# Designing a nanobody against bacterial thioredoxin

A tryptophan was the landmark of this binding site, its broad indole ring sitting in a loop right beside an active-site cysteine. It belonged to the target, a bacterial thioredoxin, and the binder was a nanobody.

Target sequence: MGSSHVIEVNDLNFAQEVLQTDTPVLVDFSASWCAPCKRLAPIVDEIAAETAGEVKVVKLDVDASPEAAQRFGIRGLPTVVAFQKGEPVGRHVGLTNKKTLLALLGR

Starting nanobody: QVQLVESGGGLVRPGGSLRLSCAASGSISYIINMGWYRQAPGKQRELVARIIGGRSPEYADSVKGRFTISRDNAKNAVYLQMNSLKPEDTAVYYCNAADDGYIVFMYWGQGTQVTVSS

Predicted structure:
Amino acid sequence: MGSSHVIEVNDLNFAQEVLQTDTPVLVDFSASWCAPCKRLAPIVDEIAAETAGEVKVVKLDVDASPEAAQRFGIRGLPTVVAFQKGEPVGRHVGLTNKKTLLALLGR
Amino acid sequence: QVQLVESGGGLVRPGGSLRLSCAASGSISYIINMGWYRQAPGKQRELVARIIGGRSPEYADSVKGRFTISRDNAKNAVYLQMNSLKPEDTAVYYCNAADDGYIVFMYWGQGTQVTVSS
Repeated sequence: MGSSHVIEVNDLNFAQEVLQTDTPVLVDFSASWCAPCKRLAPIVDEIAAETAGEVKVVKLDVDASPEAAQRFGIRGLPTVVAFQKGEPVGRHVGLTNKKTLLALLGR
Repeated sequence: QVQLVESGGGLVRPGGSLRLSCAASGSISYIINMGWYRQAPGKQRELVARIIGGRSPEYADSVKGRFTISRDNAKNAVYLQMNSLKPEDTAVYYCNAADDGYIVFMYWGQGTQVTVSS
């Protein structure tokens, strides 16, 4: 089951939701047909719930929204990119754990 | 490492037809997703059509009834038959594919120009 704390974004609102905020953002670049993405999703859901109000956790479907993926050089899925004040500050490619993803934001 | 090669683009008058082809080569594992995107000058790249595994093809609303995607799994190739072409179909068309692995890699072709004008 997905978490209501993860915000879905697309190429139309990516800049507003990810780049034009002071809130730290984790972006889960994913696709509905991507098996390892499905395995990462519960971990991303947990982070979103645990950091609500402090970190914005968003998910982007690279099939539906290829421009953001192209802009940030996303070639492998899943990829999580951390943003602070509109700048990418870390990334991880592939399945991983909660500790590694939080570390992208210094947490 | 996978390479995608597009062909079949060109200049055509409104109402005309073109057939795009794209073949994957190189060190290929199972390709789960193949499709076509396009990017017009000054616009964002958009999905045109795709096939994921054995599912029915998906199309952008703007091309339904005019474009047909097909796939030859034995050749790891995808085709786009474009009929009833309109000036708004003018764009660079990109072949896209994704494999099926522990990390899912996505591949893009270099693009082929389609120009529809009088």

Residues are numbered sequentially along each chain, not by an antibody scheme. All structures and binding outcomes here were computer predictions, not measurements.

At the start, that tryptophan, Trp33, was surrounded by the nanobody's Ile32, Asn33, Ile52, Ala98 and Val104, drawn from all three CDR loops. CDR3 also made backbone hydrogen bonds with the target's Arg75 and Leu77. The nanobody's Tyr37 and Arg50 engaged target Asp63, while its framework met a target helix at Pro66, Glu67 and Gln70. A script chose the mutations, making each variant from the best design so far, the incumbent.

1. Once I32P+V104A was introduced, binding was expected to decrease relative to the starting design. In CDR1, Ile32 had rested against target Trp33, and proline kept no lasting contact there. In CDR3, alanine preserved Val104's contact with Trp33 and its backbone hydrogen bond to target Leu77, but no longer reached Cys34 or Pro36. The framework also lost some contact with target Asp63 and Pro66, although the binder's Arg50 and Met106 now met Trp33. Either mutation could have been responsible, and neither was kept.

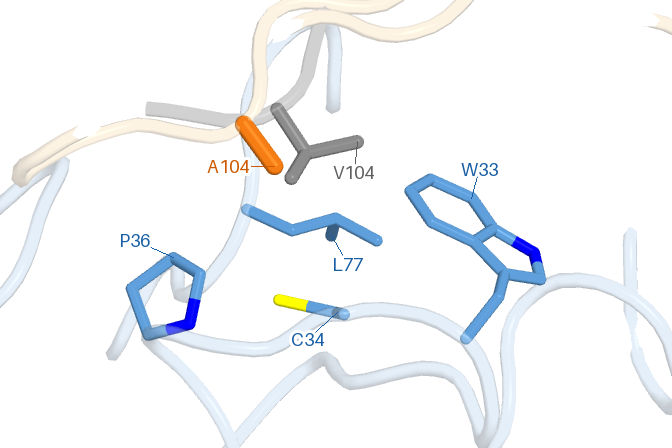
V104A beside target Trp33, Cys34, Pro36 and Leu77, with the old side chain in gray, the new one in orange and target residues in blue. Dashes in these pictures mark polar contacts in a single prediction; some don't hold up in repeat predictions, and the text doesn't count them.

2. With I52L+G101S, the modelled complex seemed far more loosely bound. Ile52 in CDR2 had lain against target Trp33, and Gly101 in CDR3 had grazed target Pro36. The variant could not be placed reliably, leaving no new contacts to inspect. Leucine branches differently from isoleucine, and serine has less backbone freedom than glycine, but their effects could not be separated. The starting design remained the incumbent.

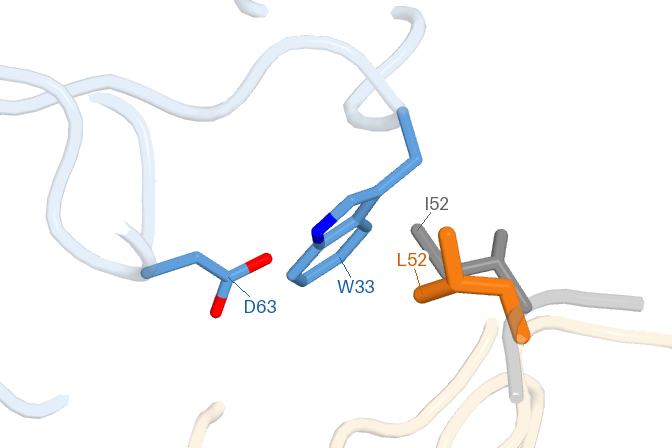
I52L with target Trp33 and Asp63.

3. The model said V104T greatly weakened the interface. Threonine is nearly valine's shape, but puts a hydroxyl in place of a methyl, here among target Trp33, Cys34 and Pro36. No trustworthy binding arrangement emerged. This particular design may have depended heavily on valine's fit, though there were no new contacts to confirm it. The mutation was dropped.

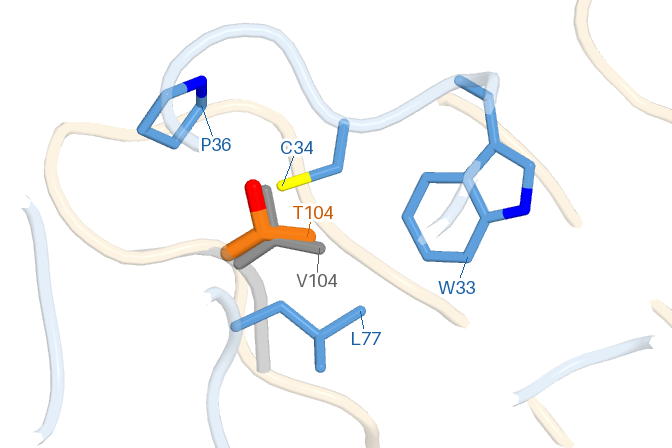
V104T with target Trp33, Cys34, Pro36 and Leu77.

4. Predicted affinity for I31F showed an improvement over the incumbent. Neither isoleucine nor phenylalanine at this CDR1 position touched the target consistently. Nearby, binder Asn33 gained a hydrogen bond to target Asp63, while binder Tyr37 lost one to Asp63 and binder Arg45 lost one to target Gln70. The larger ring may have adjusted the loop, but the contacts did not clearly explain the gain. I31F was carried forward.

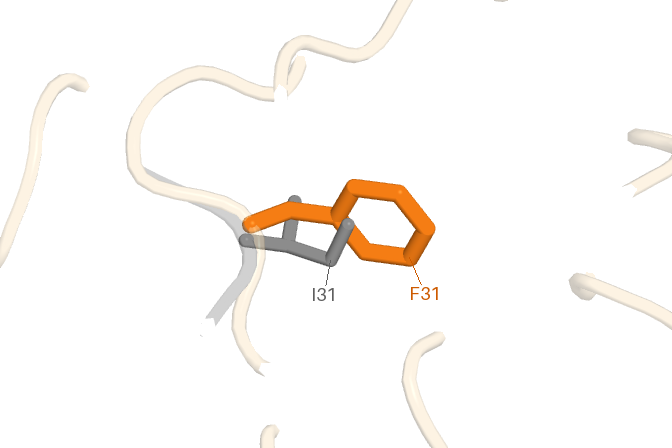
I31F, with no target residue near enough to be drawn.

5. Once I103N was made, binding was expected to fall sharply below the incumbent's. Ile103 in CDR3 had covered target Gly76, Val93 and Gly94, whereas asparagine only brushed Leu77, Gly94 and Leu95. Glycines leave the backbone open for a hydrocarbon side chain to lie against, and a small polar amide probably made a poor replacement on that surface. Isoleucine stayed.

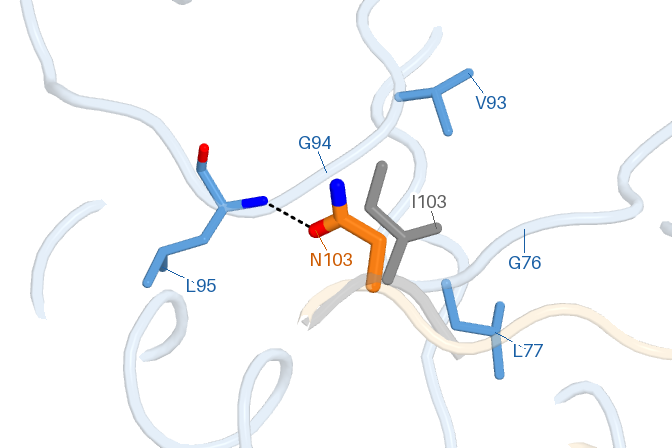
I103N with target Gly76, Leu77, Val93, Gly94 and Leu95.

6. With V104A alone, the predicted complex seemed much more loosely bound. Alanine again held on to target Trp33 and the backbone bond with Leu77, and again let go of Cys34 and Pro36. A hydrogen bond to target Asp63 also passed from binder Asn33 back to Tyr37. In this background, the packing supplied by valine's methyl groups seemed hard to spare, and the I31F design remained the incumbent.

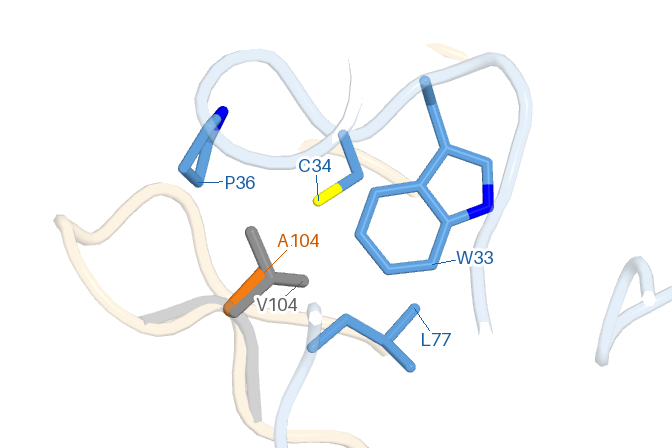
V104A with target Trp33, Cys34, Pro36 and Leu77.

7. According to the model, G101D severely weakened the interface. Gly101 had only skimmed target Pro36, and the aspartate variant had no dependable position on the target. Both variants that replaced this glycine had fared very badly, suggesting that CDR3 needed its flexibility or small size more than its contact. Glycine was retained.

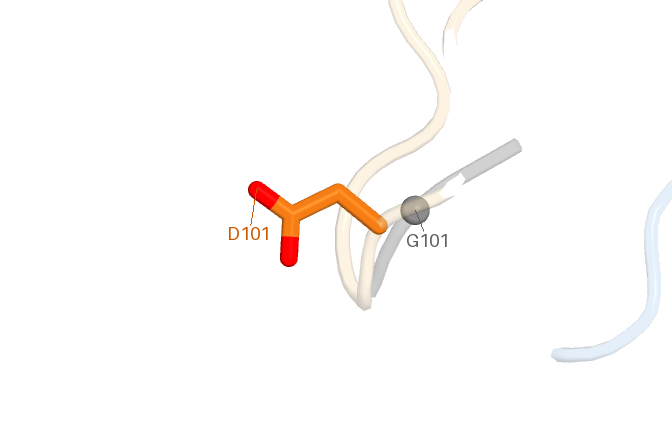
G101D, with no target residue close enough to appear.

8. The affinity prediction for Y102D+M106L was an improvement over the incumbent. In CDR3, position 102 stayed at the fringe of the interface, where the new aspartate lightly touched target Arg39. Leu106 kept methionine's backbone bond to target Arg75 and its packing against Leu77, but did not reach Val62 or Ile74. Binder Phe105 also lost contact with target Gly76. A favorable charge, removal of the tyrosine or leucine's lower flexibility might have helped, but the contacts did not settle it. Both mutations were carried forward.

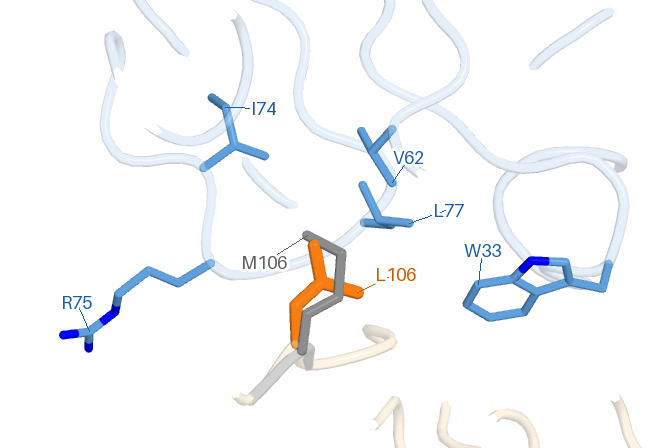
M106L with target Trp33, Val62, Ile74, Arg75 and Leu77.

9. Once D102S was added, binding was expected to stay level with the incumbent. Serine gave up the faint contact with target Arg39 and still grazed Pro36 and Leu77. The negative charge therefore seemed dispensable, although this did not reveal whether the previous gain came from losing tyrosine or gaining leucine. Asp102 stayed.

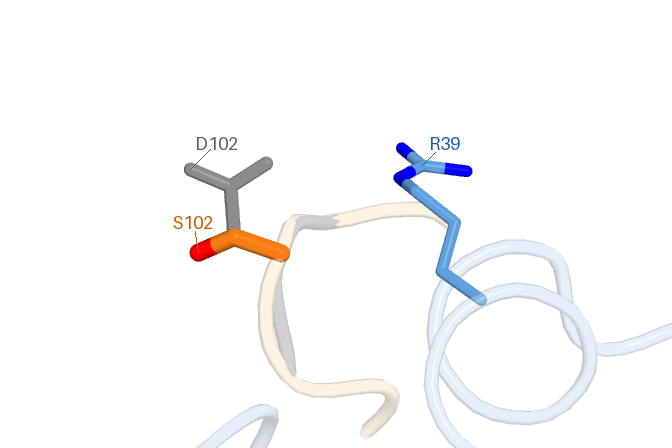
D102S with target Arg39.

10. With N33K, the modelled complex seemed far more tightly bound. The binder's Asn33, in CDR1, had leaned on the target's Trp33 and hydrogen-bonded to Asp63. Lysine kept the ring contact and formed a salt bridge with Asp63, while binder Arg50 retained its own salt bridge there but lost its close packing. Lysine probably suited both target neighbors, offering a hydrocarbon stem to the indole and a positive tip to the carboxylate. This variant became the incumbent.

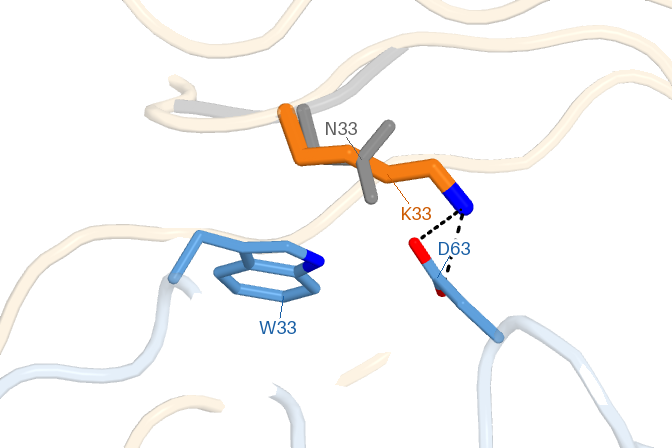
N33K with target Trp33 and Asp63.

11. The model said V104A, made on this incumbent, left the interface about as strong as before. The local changes were familiar: target Cys34 and Pro36 were released, the Trp33 contact and Leu77 backbone bond survived, and binder residue 106 picked up contact with Trp33. Yet the same mutation had been very costly in variant 6. The mutations adopted since then had plausibly made the interface less reliant on this spot. With no gain on offer, valine was kept.

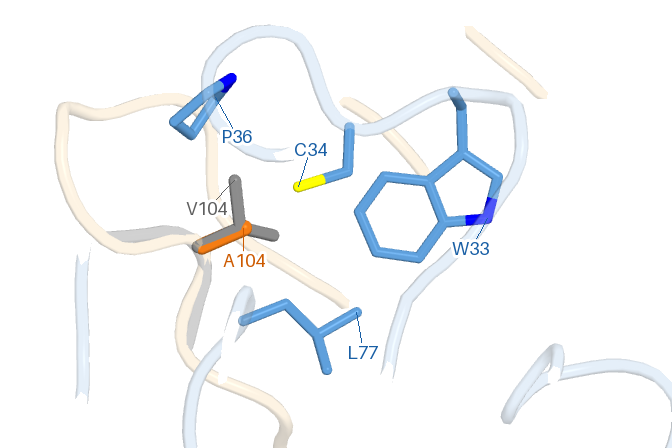
V104A with target Trp33, Cys34, Pro36 and Leu77.

12. Computed affinity for K33R+D102S showed no real departure from the incumbent. Arginine reproduced lysine's contact with target Trp33 and its salt bridge to Asp63, while Ser102 remained peripheral. In the framework, Arg45 gained a hydrogen bond to target Gln70 and Tyr37 lost one to Asp63. Since D102S alone had been neutral, either long, positive side chain appeared to serve at binder position 33. Neither mutation was adopted.

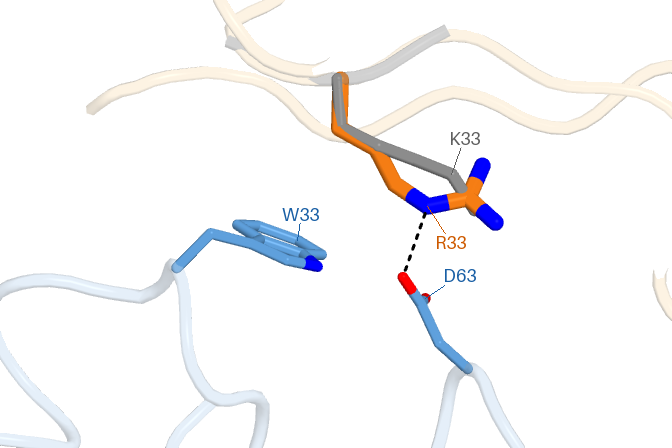
K33R with target Trp33 and Asp63.

13. Once I103K was introduced, binding was expected to decrease. Lysine still lay against target Val93 and Gly94, presumably through its hydrocarbon stem, but lost Gly76. Together with the asparagine result, this suggested that the patch preferred a branched, nonpolar side chain able to span it. The incumbent kept Ile103.

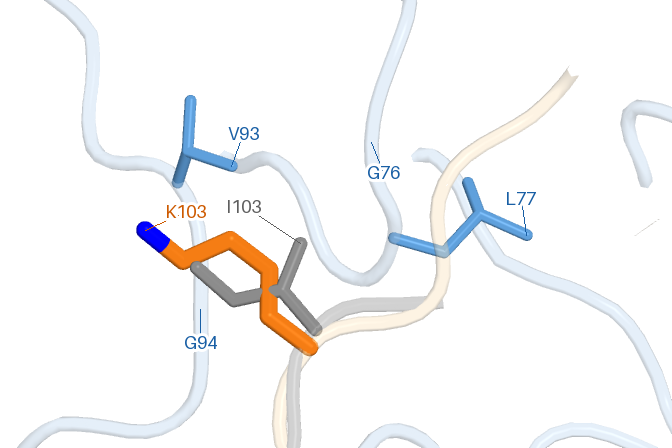
I103K with target Gly76, Leu77, Val93 and Gly94.

14. With V104I, the predicted complex seemed just as tightly bound. Isoleucine maintained contact with target Trp33 and Pro36 and the backbone bond to Leu77, though it lost Cys34. Its extra carbon apparently found nothing useful to fill, and valine remained.

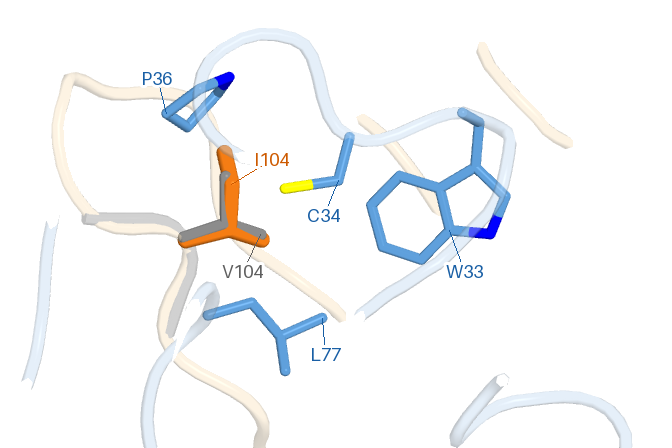
V104I with target Trp33, Cys34, Pro36 and Leu77.

15. In the model, R55S left the strength of the interface essentially intact. Arg55 in CDR2 had made only glancing contact with target Trp33, and serine made none that persisted. This arginine formed no salt bridge with the target, which may be why its length and charge were not missed. The incumbent was unchanged.

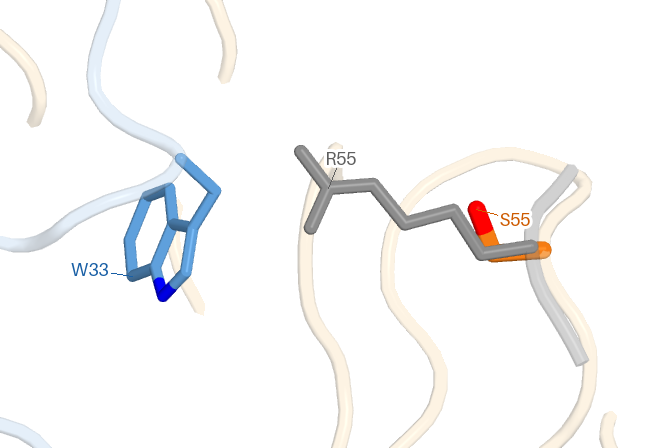
R55S with target Trp33.

16. Predicted affinity for I52L alone was on a par with the incumbent's. Leucine rested against target Trp33 as isoleucine had, so the ring seemed to accept either hydrocarbon shape. That cast suspicion on G101S in variant 2, without proving the case, because the background had since changed. Ile52 was retained.

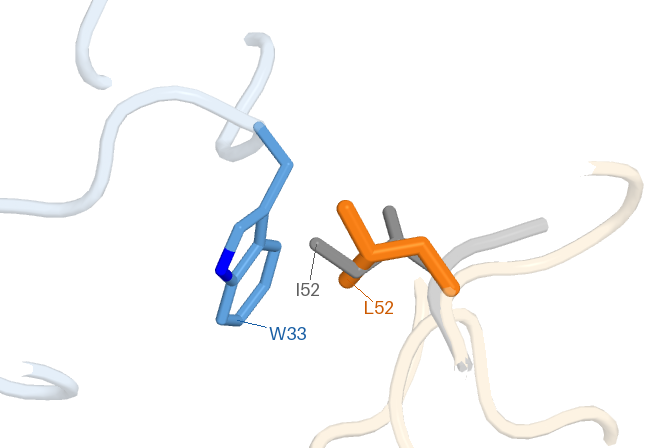
I52L with target Trp33.

17. Once V104N was made, binding was expected to hold level. Asparagine lost target Cys34 but preserved the contacts with Trp33 and Pro36 and the backbone bond to Leu77, and binder Leu106 gained contact with Trp33. This incumbent had now tolerated smaller, larger and polar residues at position 104, perhaps because all kept the backbone pairing and had enough support elsewhere. Valine again stayed.

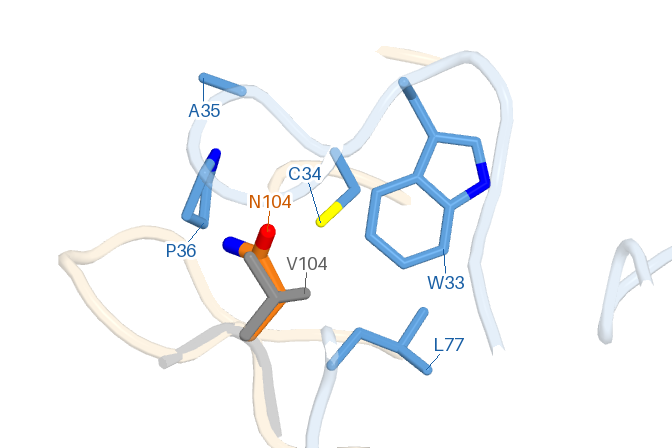
V104N with target Trp33, Cys34, Ala35, Pro36 and Leu77.

18. With N96E, the modelled complex seemed more loosely bound. Asn96, at the base of CDR3, had made no regular contact with the target, but glutamate brought a negative charge close to target Asp63. Binder Tyr37 lost its packing against Asp63, as did binder Trp108 against target Pro66. Repulsion between the carboxylates was the likely cause, and the mutation was discarded.

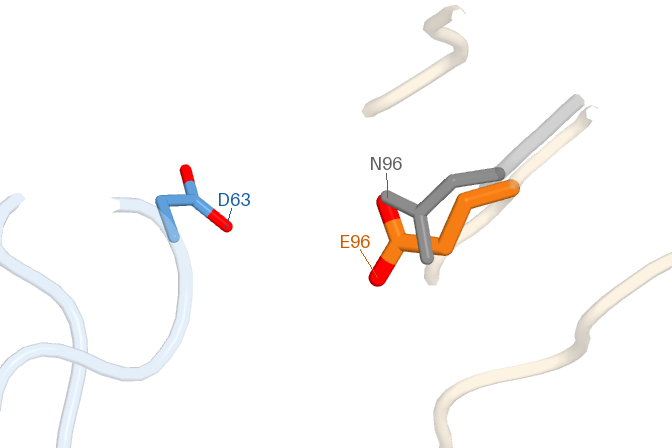
N96E with target Asp63.

19. The model said L106Q weakened the interface. In the incumbent, Leu106 nestled against target Arg75 and Leu77. Glutamine kept the backbone bond to Arg75 but lost that packing, and renewed contact between binder Phe105 and target Gly76 did not make up for it. Methionine and leucine had both packed here, so the position seemed to call for a nonpolar side chain. Leucine was kept.

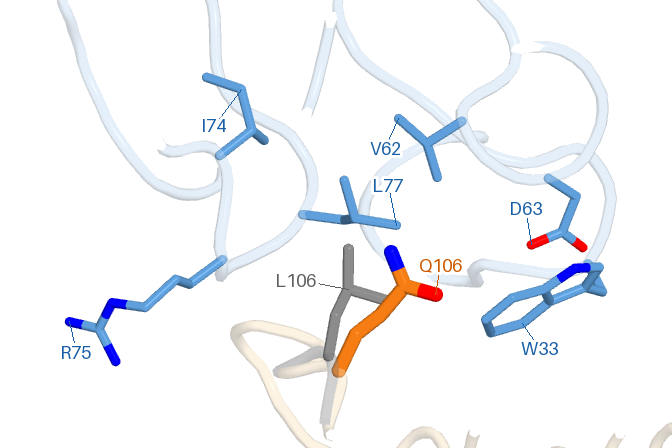
L106Q with target Trp33, Val62, Asp63, Ile74, Arg75 and Leu77.

The best design overall was variant 10, carrying I31F+N33K+Y102D+M106L. It was predicted to bind far better than the starting nanobody, and its interface was modelled with confidence.

Final nanobody: QVQLVESGGGLVRPGGSLRLSCAASGSISYFIKMGWYRQAPGKQRELVARIIGGRSPEYADSVKGRFTISRDNAKNAVYLQMNSLKPEDTAVYYCNAADDGDIVFLYWGQGTQVTVSS

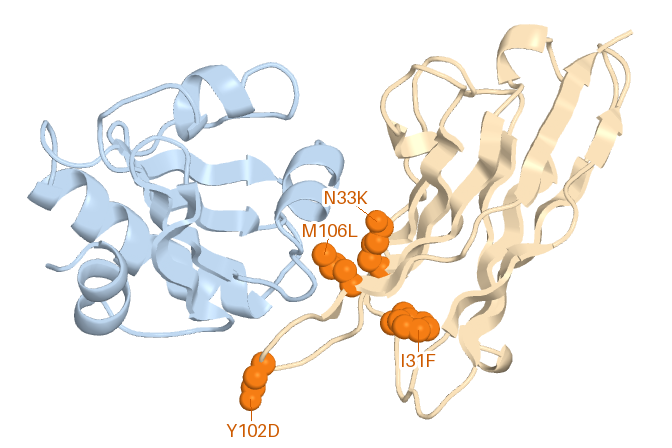
The whole final complex, with the target in pale blue, the binder in pale orange and the side chains that differ from the start as orange spheres.

What did this thioredoxin want from a binder? The predictions favored engaging its Trp33 and Asp63 together, through a long, positive side chain at binder position 33, either lysine or arginine. Nonpolar binder residues at 32, 52 and 98 lined the tryptophan, the binder's Tyr37 and Arg50 gave the aspartate further partners, and framework Tyr37, Arg45 and Trp108 covered target Pro66. Phenylalanine was preferred to isoleucine at binder position 31, apparently for indirect reasons.

Along CDR3, the predictions favored backbone pairing with target Arg75 and Leu77, supported by isoleucine at 103 and a nonpolar residue such as leucine at 106. Valine was the safest choice at 104, where alternatives were tolerated only in the improved design, while positions 55 and 102 accepted serine with little effect. The changes to avoid were replacing the binder's Gly101, putting polar or charged side chains at 103 or 106, and bringing a negative charge next to the target's Asp63.